Mutating an antibody Fv against a DUF1801 protein

The target is a DUF1801 domain-containing protein from Bacteroidota: MNEALTGFYFQKTEPQQSCLLALRDIILNCHNSIEETLNYGMPLFTYKGKRLCYLWVDKKTQWPYILIVDGDKISHHALQTGNRARMKILPVDPNTDIQIEIIEEIMELAVSYKK

The starting Fv, numbered sequentially along each chain: VH: DVQLQESGPSLVKPSQTLSLTCSVTGDDFDSEIWSWIRKFPGNRLEYMGYVSVSGRARYNPSLKSRISITRDTSKNQYYLDLNSVTTEDTATYYCANYDLEYWGQGTLVTVSA VL: DIVLTQSPATLSVTPGNSVSLSCRASQSISDDLHWYQQKSHESPRLLIKAASDRMSGIPSRFSGSGSGTDFTLSINSVETEDFGMYFCQQNYESPFTFGGGTKLEIK

The two are predicted to dock like this:
């Protein structure tokens, strides 16, 4: 983890910090070719150079969320569109146990559409 | 283009394990999610499960712990094992990608004593 | 499990006429409903993805509509090669499920 990413994660307060770090680990473990960088001040995860998702925090709810770049290609009950044309979000309640299987399902789908 | 081919026995005795192989050509095997589907007599289709890009498999709960789906990325093959079969497992078995856009030709497996 | 109910079970039609096939989901599945054709001794063929997105190579006489719980596959001016089974399928929530099918047959 480089200095910029360390700055992003460790400037967050609990429970956001632990939740974001756990989400990071889950995303990176979905495939060995997933890489992380900082883009527009957000952690960006790529698969073979192509953008998969970002991590961010919703300003109103204060919940972490995963922003799925190819949301329009993915069918899953846990994804929310909101006002976005292509991207979808997976909100994550930082005060409850993370639903790892749901995140794994969605990230594995995201990878499969990056051919 | 993507091509899928099922292979394995056409006859299996009750209580044995049904084992099938799907061979895939024409695509990036390790970046795709691969599925098994079966069609019973009477035209009922059942989605059995898949093996994902991580190598994890996910299964239809109706098959409980009898099913295993695995892959070998070095051979561009993935596999179905169905344990403790009964005559109710008689069906045509298909391999397919996750979106069910590309299908194998199907293989009829009969479970009979 | 999400139940997909297809109706009618059998639909008899004279070539040249138009038909509509229904698929109803037991709960909202957004637009995550897909339509397949299966002819005798063939594998299923994906016709329509995501309720309305016709696949490449599928004739324009096929169209899909609906969202939520009620979905329709329409075939304008049925041709003789269209006879066979039609299935709907959802991938909104595991386990993924198929409808029971509609048999399209010559009248």
């Amino acid at each position: 983890m480089n200095e910029a990413l360390t700055g992003f994660y460790f400037q967050k307060t609990e429970p956001q910090q632990s939740c974001l770090l756990a989400l990071r680990d889950i995303i990176l473990n979905c495939h060995n070719s997933i890489e992380e960088t900082l883009n527009y001040g957000m952690p960006l995860f790529t698969y073979k150079g192509k953008r998969l998702c970002y991590l961010w925090v919703d300003k109103k709810t204060q919940w972490p969320y995963i922003l799925i770049v190819d949301g329009d290609k993915i069918s899953h009950h846990a994804l929310q569109t909101g006002n976005r044309a292509r991207m979808k979000i997976l909100p994550v309640d930082p005060n409850t146990d993370i639903q790892i299987e749901i995140i794994e399902e969605i990230m594995e789908l995201a990878v499969s559409y990056k051919k | 283009d993507v091509q899928l081919q099922e292979s394995g026995p056409s006859l299996v005795k009750p209580s044995q394990t049904l084992s099938l192989t799907c061979s895939v050509t024409g695509d990036d095997f390790d970046s795709e999610i691969w599925s098994w589907i079966r069609k019973f007599p009477g035209n009922r289709l059942e989605y059995m499960g898949y093996v994902s890009v991580s190598g994890r498999a996910r299964y239809n709960p109706s098959l409980k712990s009898r099913i295993s789906i695995t892959r070998d990325t070095s051979k561009n093959q993935y596999y179905l094992d169905l344990n403790s079969v009964t005559t109710e497992d008689t069906a045509t078995y298909y391999c397919a990608n996750y979106d069910l856009e590309y299908w194998g030709q199907g293989t009829l497996v009969t479970v009979s004593a | 499990d999400i139940v997909l109910t297809q109706s009618p079970a059998t639909l008899s039609v004279t070539p040249g006429n138009s038909v509509s096939l229904s698929c109803r989901a037991s709960q909202s599945i957004s637009d995550d409903l897909h339509w397949y054709q299966q002819k005798s001794h063939e594998s299923p063929r994906l016709l329509i993805k995501a309720a309305s997105d016709r696949m490449s190579g599928i004739p324009s006489r096929f169209s899909g509509s609906g969202s939520g719980t009620d979905f329709t596959l329409s075939i304008n001016s049925v041709e003789t090669e269209d006879f066979g089974m039609y299935f709907c399928q959802q991938n909104y929530e595991s386990p993924f499920t198929f409808g029971g099918g509609t048999k399209l047959e010559i009248k």

All structures and effects on binding described here are computed predictions, not measurements.

The first step makes light-chain Y92->F and E93->Y. Both original residues lie against target H77, and Y92 shares a backbone hydrogen bond with it. The variant ranks better, and both mutations stay. F92 keeps that bond and also reaches H76, while Y93 rests on H77. Aromatic rings plausibly suit these histidines, though neither mutation is tested alone.

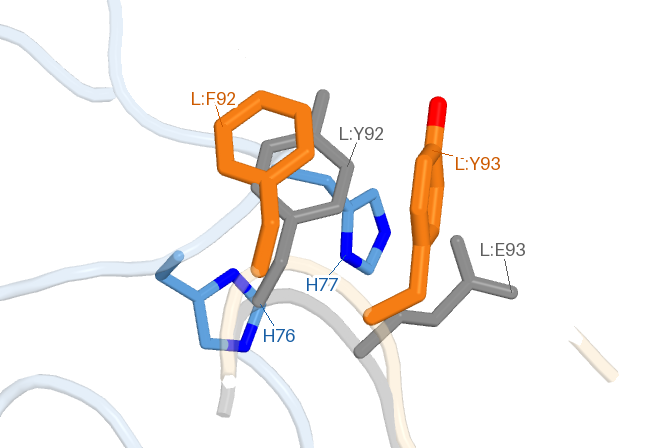
Light-chain Y92->F and E93->Y beside H76 and H77, with old side chains gray, new ones orange and target residues blue. Each close-up shows one of several predicted models, with close polar atoms joined by dashes; some don't hold up in repeat predictions, and the text doesn't count them.

Next come heavy-chain V53->P, at a valine touching target E108, V111 and S112, and light-chain I29->V, which has no stable target contact. This ranks far worse and is dropped. P53 only grazes H31 and V111, and heavy-chain R56 loses its E108 salt bridge. Those losses may matter, but so may an indirect effect of V29.

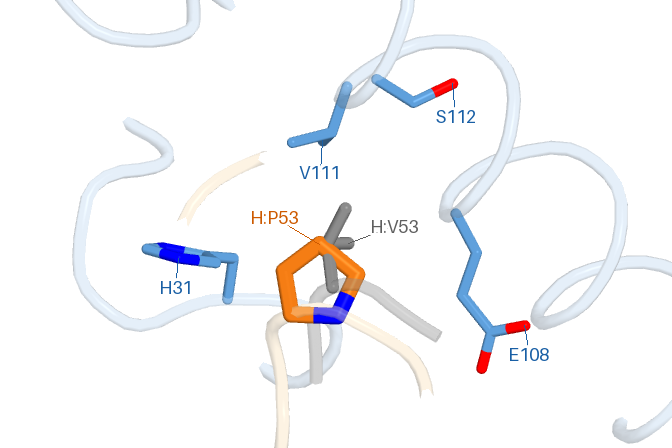
Heavy-chain V53->P with target H31, E108, V111 and S112.

Heavy-chain S52->A is then combined with light-chain N91->S and F96->L. S52 hydrogen-bonds to target E108, N91 to S75, and F96 makes no lasting contact. The result ranks better, and all three carry forward. A52 sits against E108, heavy-chain Y50 gains a hydrogen bond to that glutamate as S54 loses one, and S91 adds a backbone bond to S75. Smaller side chains may allow a closer fit.

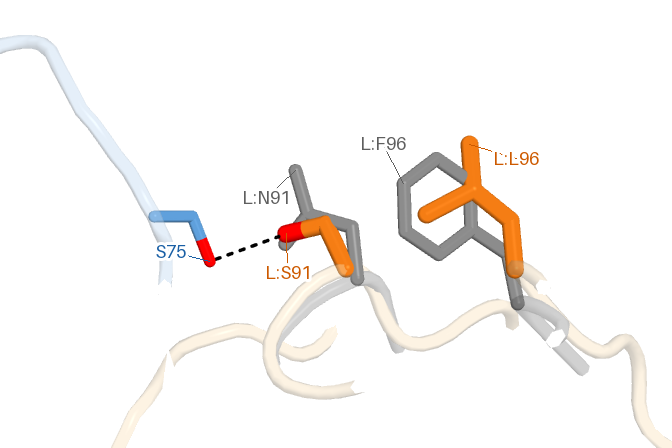
Light-chain N91->S and F96->L near target S75.

The following step makes heavy-chain V53->E with light-chain F92->L and S94->T. V53 contacts target V111 and S112, F92 covers H76 and H77, and S94 brushes E105. It ranks worse than the best design so far. E53 hydrogen-bonds to H31 and Y47 instead, while L92 and T94 keep their predecessors' contacts. The new bonds may not repay the packing lost on V111 and S112.

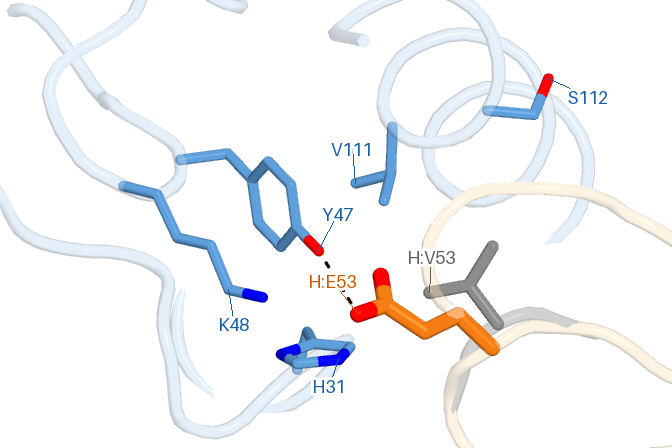
Heavy-chain V53->E among target H31, Y47, K48, V111 and S112.

Heavy-chain V53->I and Y98->F come with light-chain S91->R. V53 lies on target V111 and S112, Y98 on L109, and S91 is hydrogen-bonded to S75. The combination ranks worse. I53 trades S112 for H31 and F98 still meets L109, but R91 loses both bonds to S75. Arginine is probably too long for the spot serine fills.

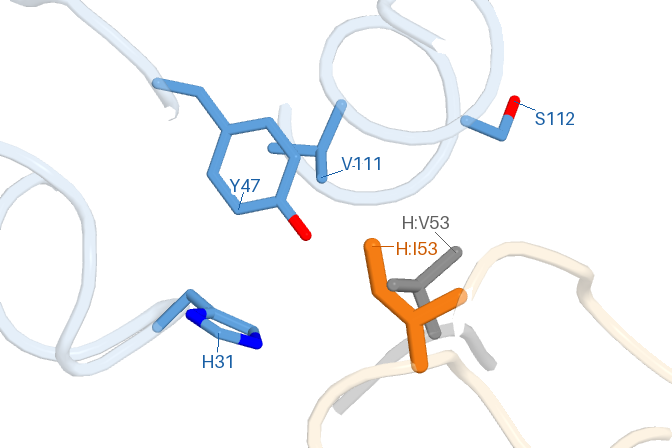
Heavy-chain V53->I with target H31, Y47, V111 and S112.

Now heavy-chain A52->Y joins light-chain S91->Y and S94->K, replacing small residues beside target E108, S75 and E105, respectively. The design ranks far worse. No reliable binding pose is predicted, so its contacts are unknown, but crowding by the larger side chains is a reasonable guess.

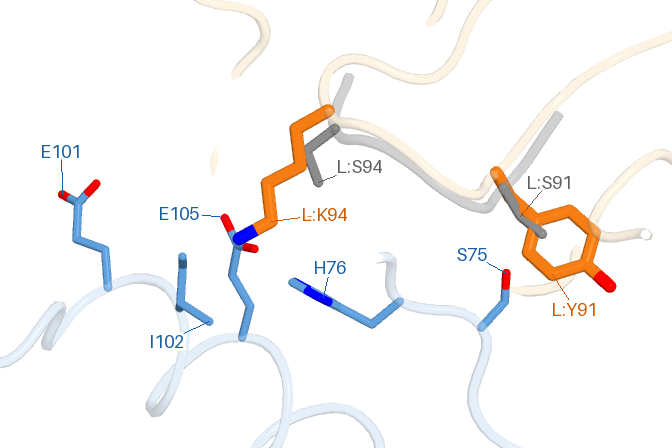
Light-chain S91->Y and S94->K, overlaid on the earlier pose, near target S75, H76, E101, I102 and E105.

Three heavy-chain mutations follow: D28->G, A52->I and R56->I. D28 skims target K115, A52 touches E108, and R56 forms salt bridges with E104 and E108. This set ranks far worse, with no dependable pose. Isoleucine cannot pair with the glutamates as arginine does, and may be too bulky at position 52.

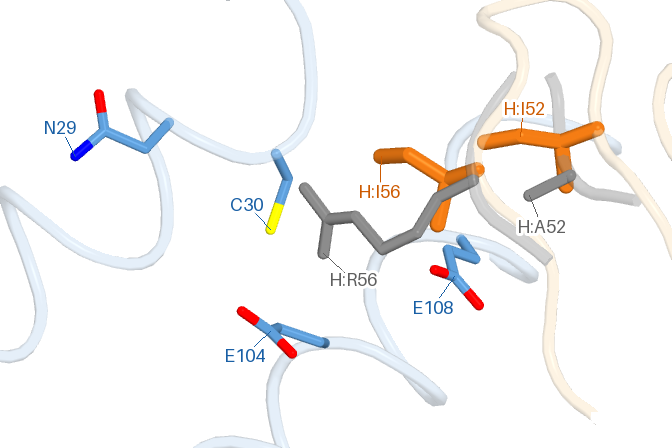
Heavy-chain R56->I and A52->I, overlaid on the earlier pose, with target N29, C30, E104 and E108.

Heavy-chain I33->V and Y98->I alter two residues that meet target L109, with I33 also touching E108 and S112. The pair ranks far worse. I98 still reaches L109, but V33 retains only S112, which heavy-chain V53 no longer contacts. The shorter side chains likely leave this helix poorly covered.

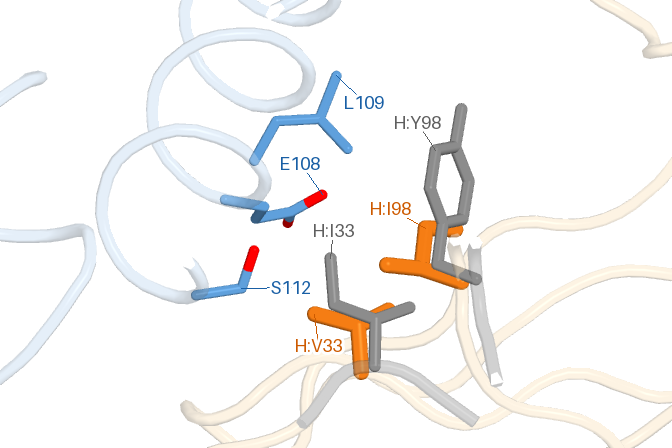
Heavy-chain I33->V and Y98->I against target E108, L109 and S112.

The next step pairs heavy-chain Y50->E with light-chain F92->I. Y50 hydrogen-bonds to target E108, and F92 lies across H76 and H77. It ranks far worse, and the complex cannot be placed with confidence. A glutamate facing E108 would be expected to repel it, and losing the ring at position 92 may add to the cost.

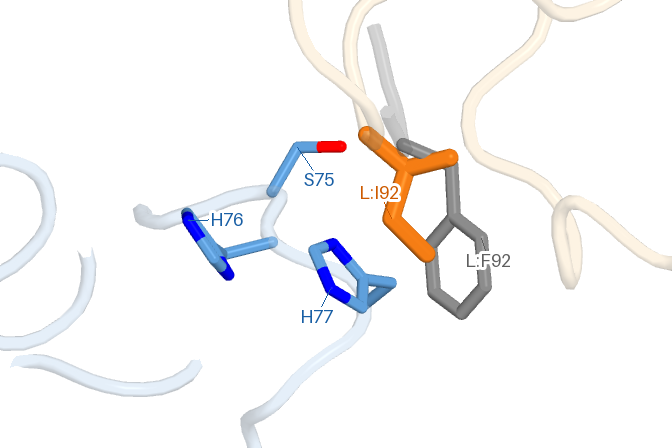
Light-chain F92->I, overlaid on the earlier pose, beside target S75, H76 and H77.

Heavy-chain E32->K and R56->K are tried with light-chain S94->T. E32 forms a salt bridge with target K115, R56 with E104 and E108, and S94 lightly touches E105. The variant ranks better and becomes the best design so far. T94 hydrogen-bonds to E105 and presses against it, K56 keeps only the E104 bridge, and K32 leaves K115 to graze S112. The E105 contact may help, although T94 did not make it in an earlier combination. Added positive charge may also suit this acidic helix.

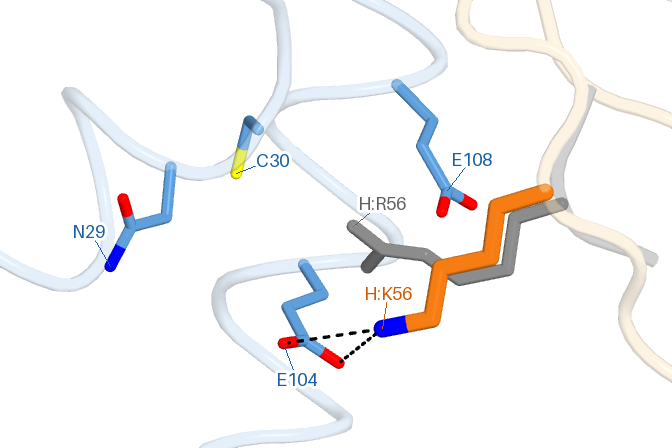
Heavy-chain R56->K with target N29, C30, E104 and E108.

Light-chain D32->E and F92->W enlarge the residue hydrogen-bonded to target S75 and the ring on H76 and H77. The design ranks worse. Both keep their contacts and W92 adds S75, but light-chain S91 loses its backbone bond to S75, heavy-chain D99 its bond to Y113, and heavy-chain K56 swaps E104 for the N29 backbone. The extra bulk seems to shift the whole Fv.

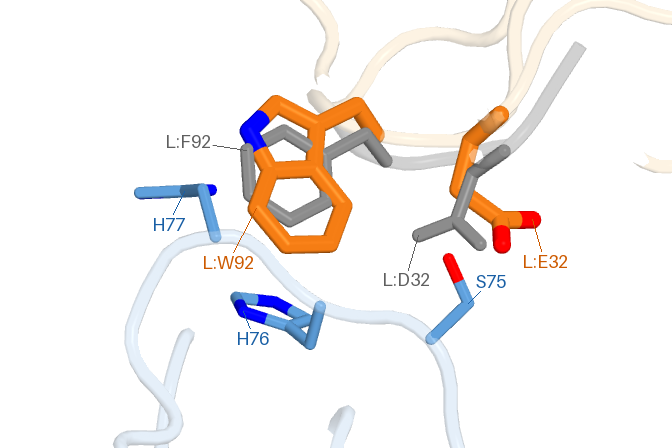
Light-chain F92->W and D32->E beside target S75, H76 and H77.

Then come heavy-chain S31->A and light-chain F92->Y and Y93->P. S31 has only a glancing contact with target S112, while the two rings meet H77. This ranks far worse, and no trustworthy pose emerges. Tyrosine 92 was tolerated at the start, so proline is the likelier culprit: it removes an aromatic ring and could distort the loop whose backbone bonds to H77.

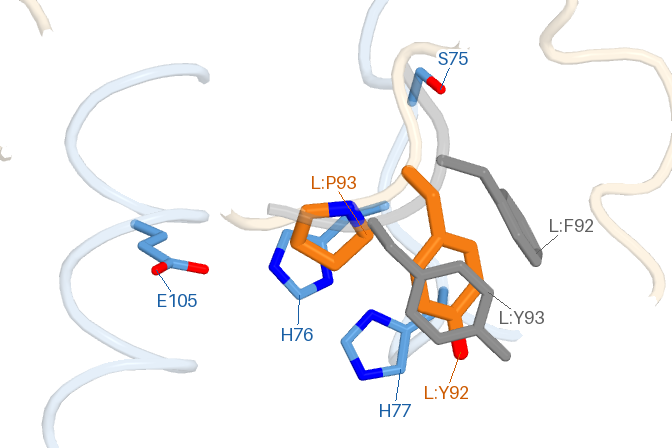
Light-chain F92->Y and Y93->P, overlaid on the earlier pose, with target S75, H76, H77 and E105.

Heavy-chain S31->L and A52->Q accompany light-chain D32->T, at residues that respectively brush target S112, touch E108 and hydrogen-bond to S75. The variant ranks far worse, its pose uncertain. Position 52 may again lack room, and threonine may not reproduce the aspartate's bond.

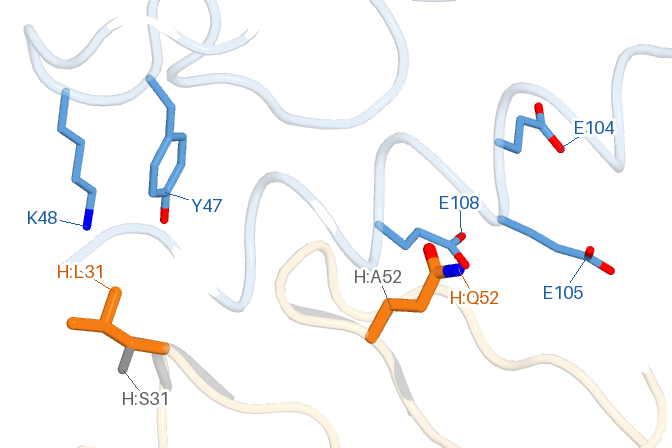
Heavy-chain A52->Q and S31->L, overlaid on the earlier pose, near target Y47, K48, E104, E105 and E108.

Another step combines heavy-chain Y98->W with light-chain D32->L and Y93->Q. Y98 rests on target L109, D32 bonds to S75, and Y93 leans on H77. It ranks far worse, without a credible pose. Leucine's side chain cannot hydrogen-bond to S75, though either aromatic replacement could also be responsible.

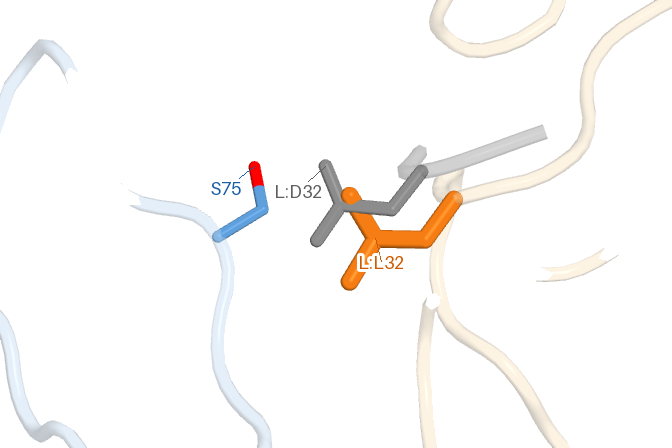
Light-chain D32->L next to target S75.

In the heavy chain, D30->E, V53->P and S54->N are made together. D30 has no persistent contact, V53 meets target V111 and S112, and S54 skims C30 and H31. The design ranks better, and the three are kept. N54 hydrogen-bonds to the C30 backbone, P53 sits on V111, and E30 grazes K48. Heavy-chain S31 now bonds to Y47 and heavy-chain K32 settles on S112, suggesting that both loops seat more closely. Proline 53 appeared earlier in a far worse variant, so its effect probably depends on the accompanying residues.

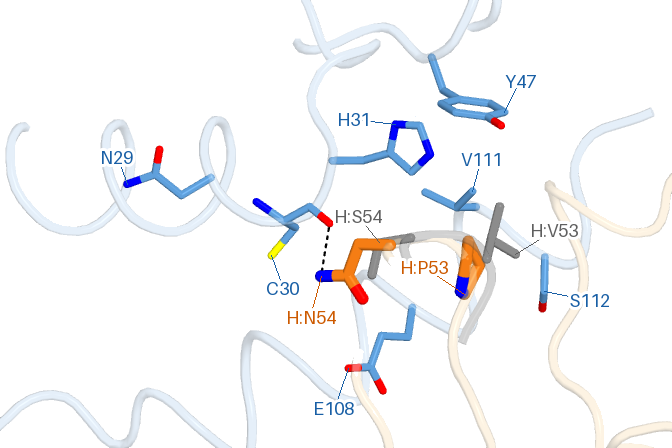
Heavy-chain V53->P and S54->N with target N29, C30, H31, Y47, E108, V111 and S112.

Heavy-chain I33->M, P53->I and R58->F come next. I33 spans target E108, L109 and S112, P53 touches V111, and R58 forms salt bridges with E104 and E108. The result ranks far worse and has no well-defined pose. Phenylalanine removes a positive charge from among the glutamates, a likely cost that cannot be separated from the other two mutations.

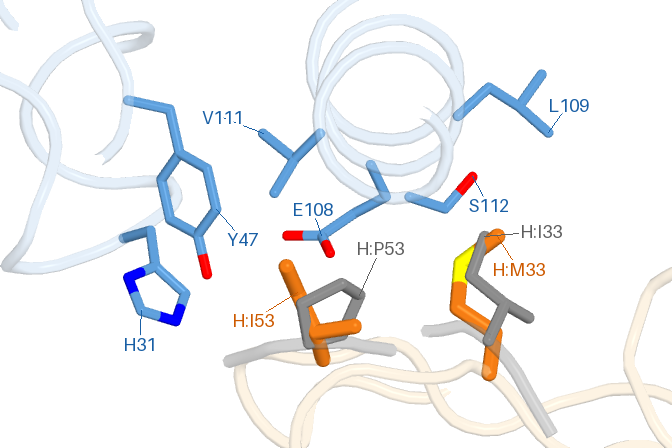
Heavy-chain I33->M and P53->I with target H31, Y47, E108, L109, V111 and S112.

The best design overall is the one completed by heavy-chain D30->E, V53->P and S54->N. It ranks far better than the start, with a confidently predicted interface: VH: DVQLQESGPSLVKPSQTLSLTCSVTGDDFESKIWSWIRKFPGNRLEYMGYVAPNGKARYNPSLKSRISITRDTSKNQYYLDLNSVTTEDTATYYCANYDLEYWGQGTLVTVSA VL: DIVLTQSPATLSVTPGNSVSLSCRASQSISDDLHWYQQKSHESPRLLIKAASDRMSGIPSRFSGSGSGTDFTLSINSVETEDFGMYFCQQSFYTPLTFGGGTKLEIK

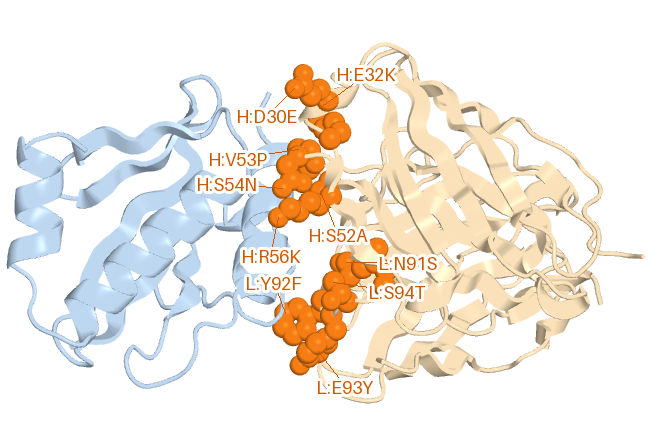
The final complex, with the target pale blue, the Fv pale orange and side chains that differ from the start as orange spheres.

On the target's acidic helix, the predictions favor a positive charge at heavy-chain R58 for E104 and E108, and hydroxyls at heavy-chain Y50 and light-chain T94 for E108 and E105. Further along, they favor close packing by heavy-chain I33, P53 and Y98 over L109, V111 and S112. Hydrogen bonds from heavy-chain S31, N54 and D99 reach target Y47, the C30 backbone and Y113. At the target's S75 to H77 loop, they favor short polar side chains at light-chain D32 and S91, and aromatic rings at F92 and Y93, with the backbone bond to H77 intact.

The predictions argue against enlarging heavy-chain A52 or light-chain S91, trimming the packing on L109, placing an acid opposite E108, and replacing the heavy-chain arginines with hydrophobic residues. Because every step combines mutations, these preferences are inferences from groups rather than effects of single residues.